# Tuning a nanobody against a winged helix-turn-helix protein

The target is a winged helix-turn-helix domain-containing protein from *Amycolatopsis*.

Target sequence: MTDVIERTPSQEPVVRVQGLEMNLRTGKVRLRGEAVHLTPTEFRLLRMLMLNPNRVSPGWLLERALGGDSRKVRFYVGRLRRKLGDRHHVLIRTAHGAGYRLAGRTASP

Starting nanobody: QVQLVESGGGLVQAGGSLRLSCAASGYSISNLSFGWYRQAPGKERELVAGILDDGSITYYADSVKGRFTISRDNAKNTVYLQMNSLKPEDTAVYYCAAVDSRGAGSSYWGQGTQVTVSS

Here is the predicted structure of the unmutated complex.
């Protein structure tokens, strides 16, 4: 019940990329204001991508987040793309042989 | 072109230590994330340790946790794997691999260095 220890707004634990918003403290995810329900596995994957916007997260990092199975990475990226309406793979980009990245940067101040 | 060269392998008694180096040339490692992999005869290549380009996350396989340490030295353009308390099951060819986090991304692999741990 004590949430007054929040940092300044510029240091809020909220990450925003291309209309996607994630609260790192609560785990709540919104896309263009609408709540998006993610399973724990989907949330972990999306969080890793959102913490490094527009940079490739190496495949080994994503595989370990999902229990060490590279097939699971591809499967859960597909599920994220569907839940985020990313039908043309322009938000979550594949870097073949290297990993995945979330396109775009966080909003400036 | 990024080239990775591993060194520091060799024969060592069980309980001993080795430090592997992965020297990069042709590019600064400041934008590269690294993984150390190993492959024993007849086995699949496995990830042993990893480190992000900014050093913010490191990873260790359960089989080496507490014994191996990955580190980076951007000034020397080199990534290290310190291997302590070596066991015969650590015997393998060790490879470093890098991922360029910028743009479309690229991956690079070294040629490997042999580590043999005798009982």

All structures and effects on binding described here are computational predictions, not measurements.

## 1. G105D

G105D: predicted binding deteriorates versus the incumbent, which is the starting nanobody. In the binder's CDR3, G105 grazes target V56 and A95, while the aspartate only brushes target H96. The loop probably gives up glycine's flexibility without finding a firm partner for the new charge.

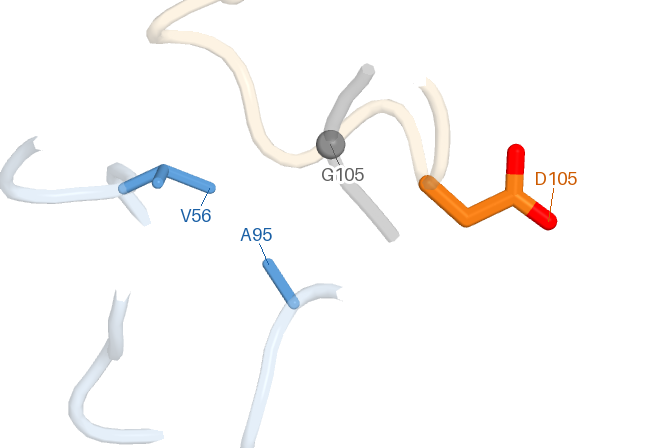
G105D near target V56 and A95, with the old side chain gray, the new one orange and target residues blue. The close-ups each come from a single predicted structure, whose polar contacts are dashed; the text follows the consensus of the predictions, so the two can differ.

## 2. S33N, D54S, S106G

With S33N, D54S and S106G, the binder's modelled hold is essentially unchanged, and the incumbent stays. Binder N33 keeps the serine's packing against target P58 and adds a hydrogen bond to the target's V56 backbone. Binder position 54 has no stable contact either way, and G106 loses a light touch on target A98. Binder S107 also loses its hydrogen bond to the backbone of target G97, so gains and losses may cancel.

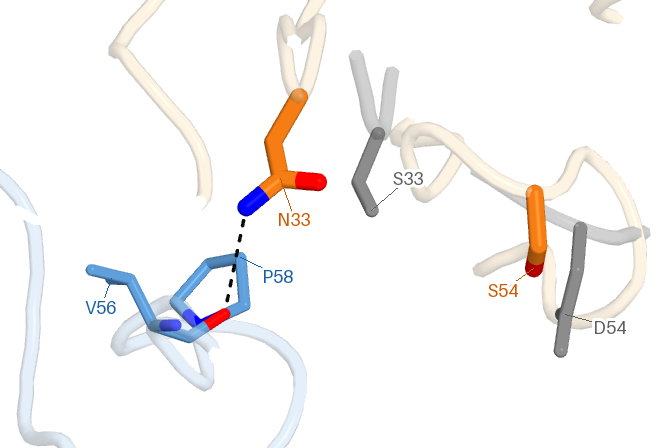
S33N and D54S, shown with target V56 and P58.

## 3. N31D, G35P, G50D

The predicted effect of N31D, G35P and G50D is strongly unfavorable. In the incumbent, N31 grazes target R55 and both glycines lie at the edge of target W60. The candidate cannot be placed reliably. A proline or a carboxylate may disturb the binder surface beside that tryptophan, but the three replacements cannot be separated.

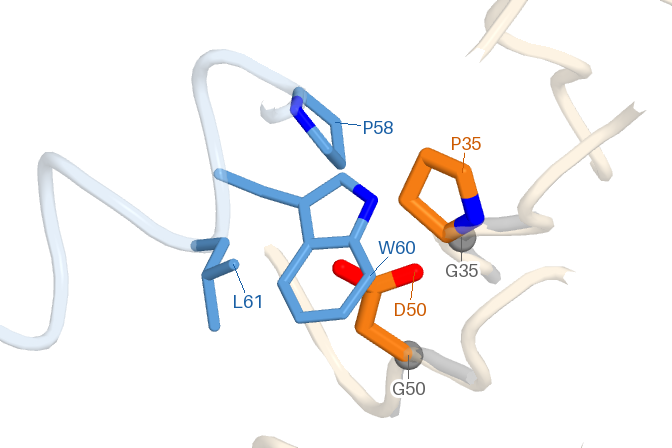
G50D and G35P laid onto the incumbent's pose, with target P58, W60 and L61.

## 4. N31W, S101D, S107Y

N31W, S101D and S107Y: computed binding deteriorates sharply. The incumbent's S101 packs against and hydrogen-bonds to target R55 while pairing its backbone with target V56, and its S107 bonds to the backbone of target G97. No dependable pose emerges. Losing these small hydroxyl side chains may be costly, as may adding a tryptophan where binder N31 only skims R55.

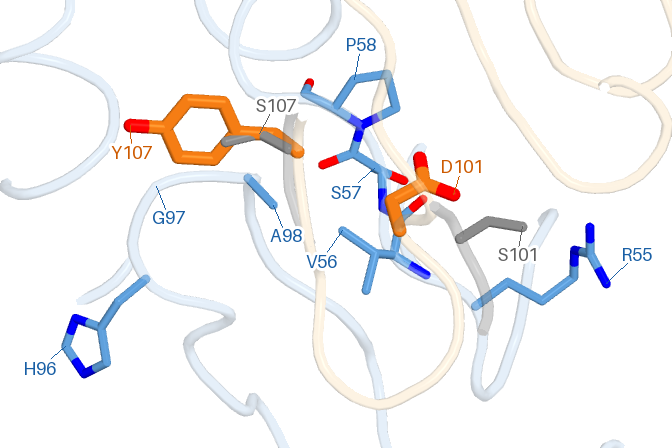
S101D and S107Y laid onto the incumbent's pose, with target R55 to P58 and H96 to A98.

## 5. S33Y

With S33Y, the predicted hold on the target loosens. Binder S33, in CDR1, sits against target P58, and with tyrosine there the pose becomes uncertain. Since asparagine is accommodated in candidate 2, the site seems to allow modest growth but perhaps not an aromatic ring.

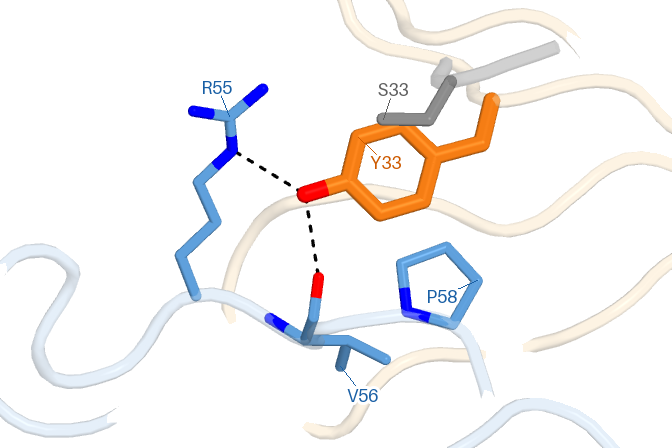
S33Y beside target R55, V56 and P58.

## 6. N31D, S101D, G105N

The combination of N31D, S101D and G105N is highly unfavorable for predicted binding. Acids at binder positions 31 and 101 might look like partners for nearby target R55, yet the complex has no convincing arrangement. S101D again displaces a well-connected serine, which makes it a suspect, though the loss of binder G105 could also contribute.

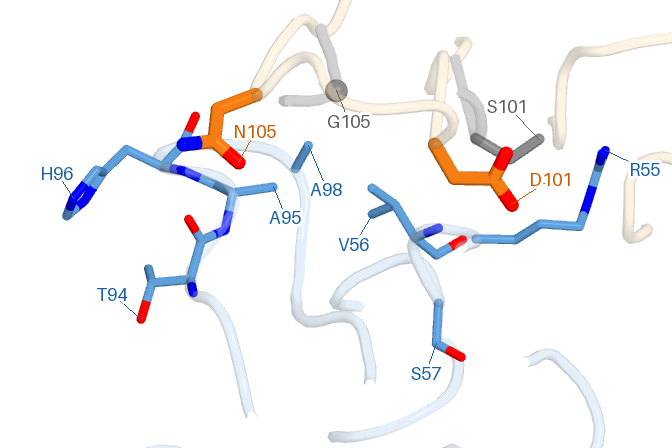
S101D and G105N laid onto the incumbent's pose, with target residues including R55, V56, A95 and H96.

## 7. S33T, V99I, G105L

S33T, V99I and G105L: modelled binding falls far below the incumbent's. Binder S33 and V99 both rest on target P58, and V99 also meets target A98. Every replacement adds bulk, so crowding is plausible, but there is no trustworthy pose in which to check it.

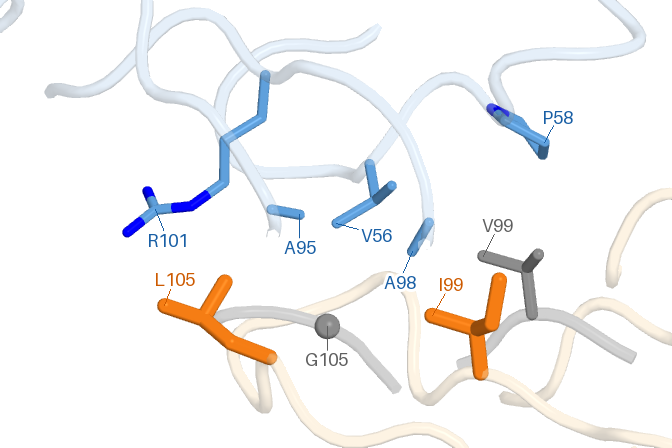
V99I and G105L with target V56, P58, A95, A98 and R101.

## 8. S33W, F34I, V99W

With S33W, F34I and V99W, the computed hold loosens greatly. Tryptophans replace two small binder residues that meet target P58, and the candidate has no well-defined placement. They may simply not fit. Binder F34 hardly contacts target W60, but this position usually faces the nanobody core, so changing it could also unsettle CDR1.

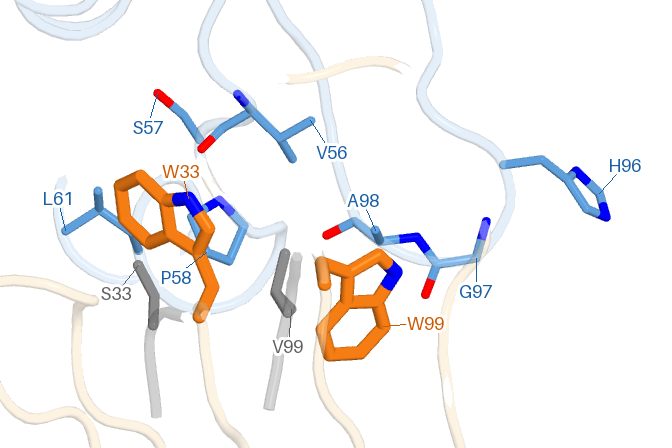
V99W and S33W among target residues including V56, P58, L61 and A98.

## 9. D100E, G103Q, G105S

The expected effect of D100E, G103Q and G105S on binding is unfavorable. In the incumbent, the G103 backbone hydrogen-bonds to target R101, while binder D100 and G105 graze target V56. The new contacts are uncertain, but removing two glycines may restrict the shapes CDR3 can adopt.

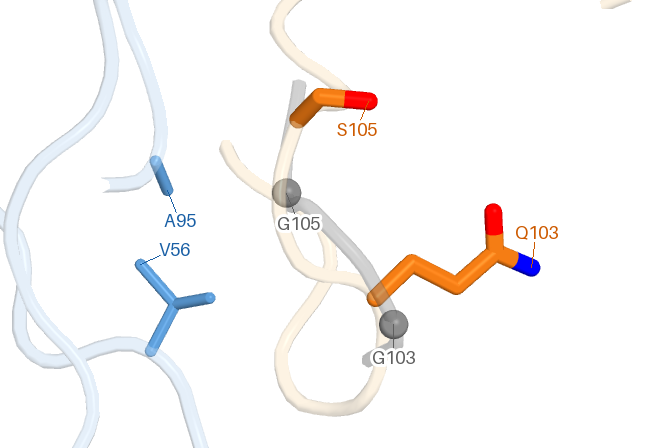
G105S and G103Q with target V56 and A95.

## 10. S28T, S33A, S106P

S28T, S33A and S106P: predicted binding deteriorates severely. Binder S28 has no lasting contact, S33 leans on target P58, and binder S106 skims target A98. Without a reliable pose the cause stays open, although proline would both stiffen CDR3 and remove a backbone hydrogen-bond donor.

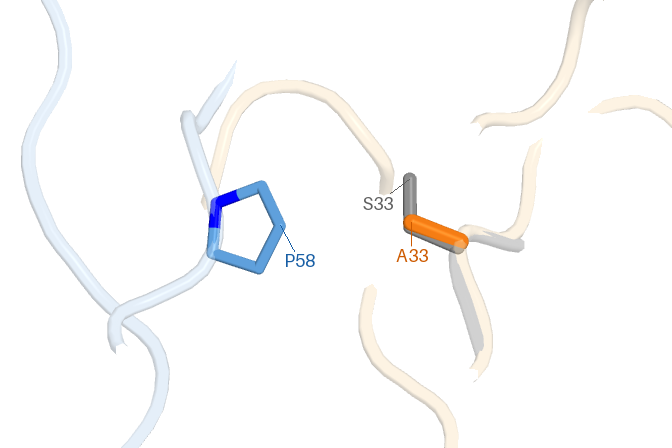
S33A laid onto the incumbent's pose, next to target P58.

## 11. F34P, G103R, S106A

With F34P, G103R and S106A, the modelled hold is much weaker, and the starting nanobody remains the incumbent. Again the placement is unresolved. Proline at binder position 34 could disrupt a strand, and arginine at 103 puts a positive charge where the glycine backbone meets target R101. Either might outweigh the milder change at 106.

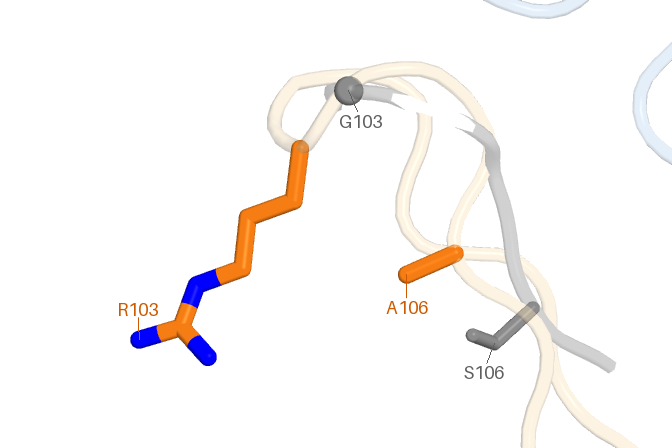
G103R and S106A, with no target residue near enough to be drawn.

## 12. L52I, Y59F, S106G

Together, L52I, Y59F and S106G are favorable for predicted binding, and all three pass into a new incumbent. In CDR2, L52 contacts target P58, W60 and L61, whereas I52 packs only against W60. Binder F59 keeps the ring against target W60 and R64 but gives up the tyrosine's hydrogen bond to R64. Binder G106, like the serine, just reaches target A98.

Elsewhere, binder S101 loses its hydrogen bond to target R55, and binder K65 approaches the like-charged target R64. These contacts do not explain the gain, and no one replacement can claim it.

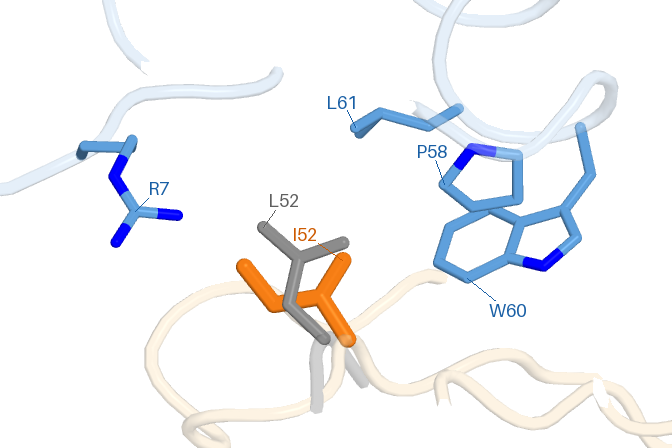
L52I with target R7, P58, W60 and L61.

## 13. I51V

I51V: computed binding holds steady, so the incumbent is kept. Either residue makes only marginal contact with target W60, which may be why a methyl group matters so little. Binder K65 moves away from target R64 without evident benefit.

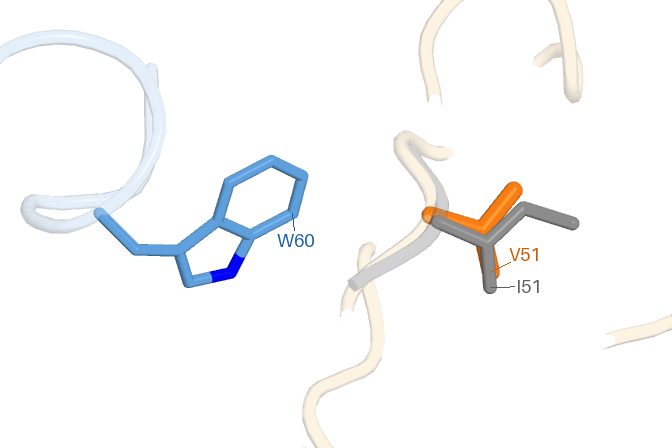
I51V near target W60.

## 14. D53H

With D53H, the predicted hold tightens, and this candidate becomes the incumbent. Binder D53 forms a salt bridge with target R55, whereas histidine packs against that arginine and hydrogen-bonds to target N52. Binder S101 gains packing on R55 too, although binder R102 now brings a like charge near it. A largely neutral ring that can both pack and hydrogen-bond appears to suit this spot better than a countercharge.

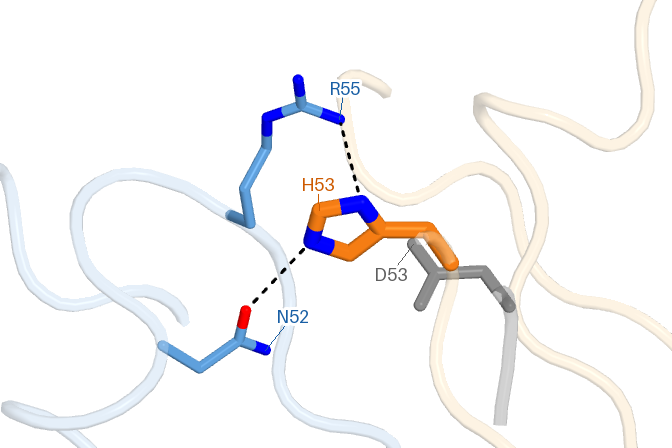
D53H with target N52 and R55.

## 15. H53R

The modelled effect of H53R is strongly unfavorable, and histidine stays. The arginine loses the bond to target N52 and the packing on target R55, placing its own positive charge beside R55 instead. Repulsion is a likely cause, given that both aspartate and histidine fare better. Binder G106 also loses a backbone hydrogen bond with target H96. New contacts from binder T58 to target R64 and from binder V99 to target V56 do not compensate.

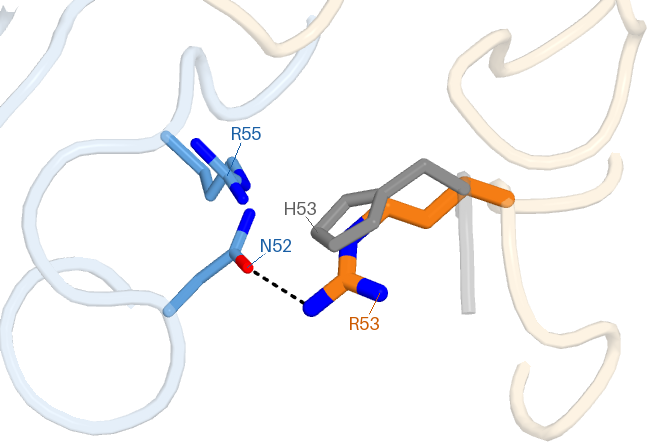
H53R with target N52 and R55.

## 16. I51V, D54S, G105D

I51V, D54S and G105D: predicted binding improves over the incumbent, and all three are carried forward. Binder V51 still only grazes target W60, and binder position 54 still lacks a steady partner. Where G105 skims target A95, H96 and A98, binder D105 packs against H96 and hydrogen-bonds to its backbone. Binder I57 and F59 also gain packing on target V4 and D3, respectively.

D105 shows the clearest local change, but it is not tested alone here, and by itself it is detrimental in candidate 1. Its companions or the intervening replacements, perhaps the adjacent G106, may let the loop present it differently.

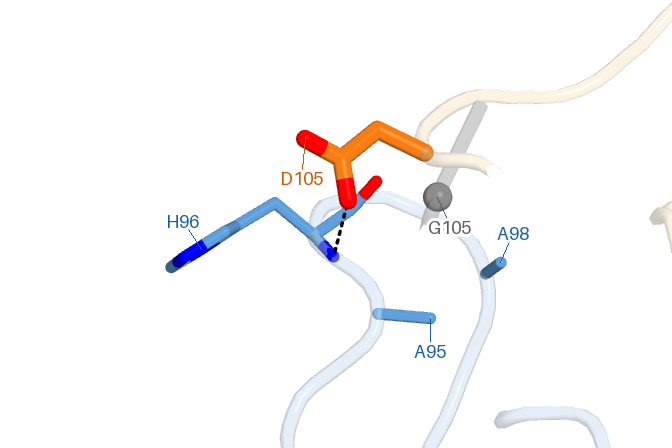
G105D with target A95, H96 and A98.

## 17. S56N

With S56N, the computed hold is about the same, and the incumbent stands. Serine and asparagine both pair with target R7 through a hydrogen bond between backbones, which presumably leaves the side chain little to contribute.

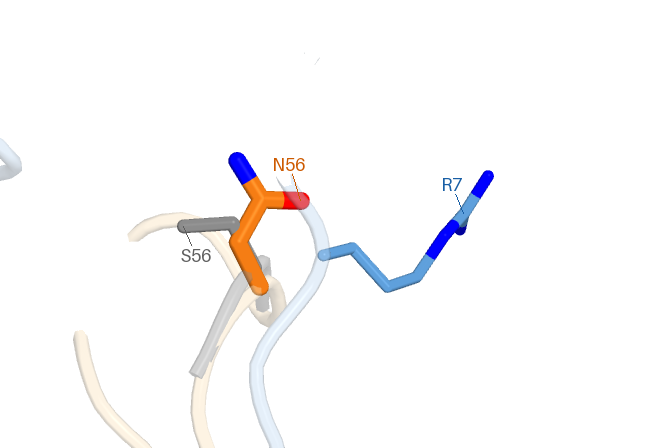
S56N beside target R7.

## The final design

The best design is candidate 16, which carries I51V, L52I, D53H, D54S, Y59F, G105D and S106G. It is predicted to bind far better than the starting nanobody, and its interface is modelled with confidence.

Final sequence: QVQLVESGGGLVQAGGSLRLSCAASGYSISNLSFGWYRQAPGKERELVAGVIHSGSITFYADSVKGRFTISRDNAKNTVYLQMNSLKPEDTAVYYCAAVDSRGADGSYWGQGTQVTVSS

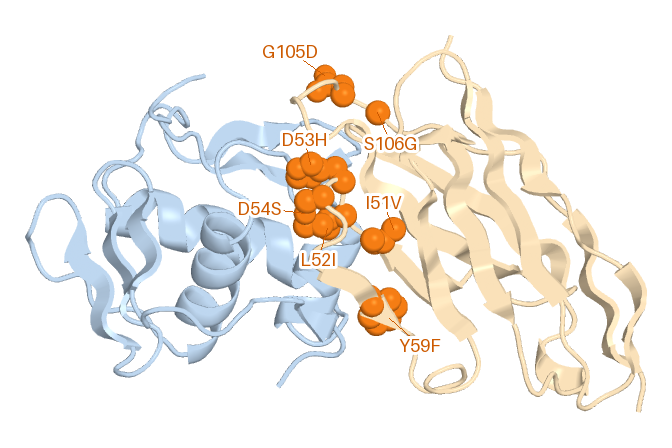
The final complex, with the target pale blue, the binder pale orange and side chains that differ from the start as orange spheres.

## What this target wants from a binder

The predictions favor hydrophobic packing around target P58 and W60. Binder S33 and V99 supply compact side chains against the proline, L47 and F59 cover the tryptophan, and I52 reaches both in the final model. An aromatic ring at binder position 59 also meets target R64 and seems not to need a hydroxyl.

Beside target R55, they favor histidine at binder position 53 over aspartate, and strongly over arginine. Binder N31 and S101 hydrogen-bond to R55 in the final model and look worth keeping.

Backbone pairing extends the modelled interface: binder S56, T58, S101 and G106 meet target R7, I5, V56 and H96, respectively. Binder I57 and Y60 add packing along the target's N-terminal strand, and binder K65 forms a salt bridge with target D3. Aspartate at binder position 105 is favored only as part of the later combination.

The predictions argue against a positive charge at binder position 53 and a large aromatic at 33. More tentatively, because these replacements only come in groups, they also discourage extra bulk at 99, aspartate at 101, loss of G103, and prolines in CDR1 or CDR3.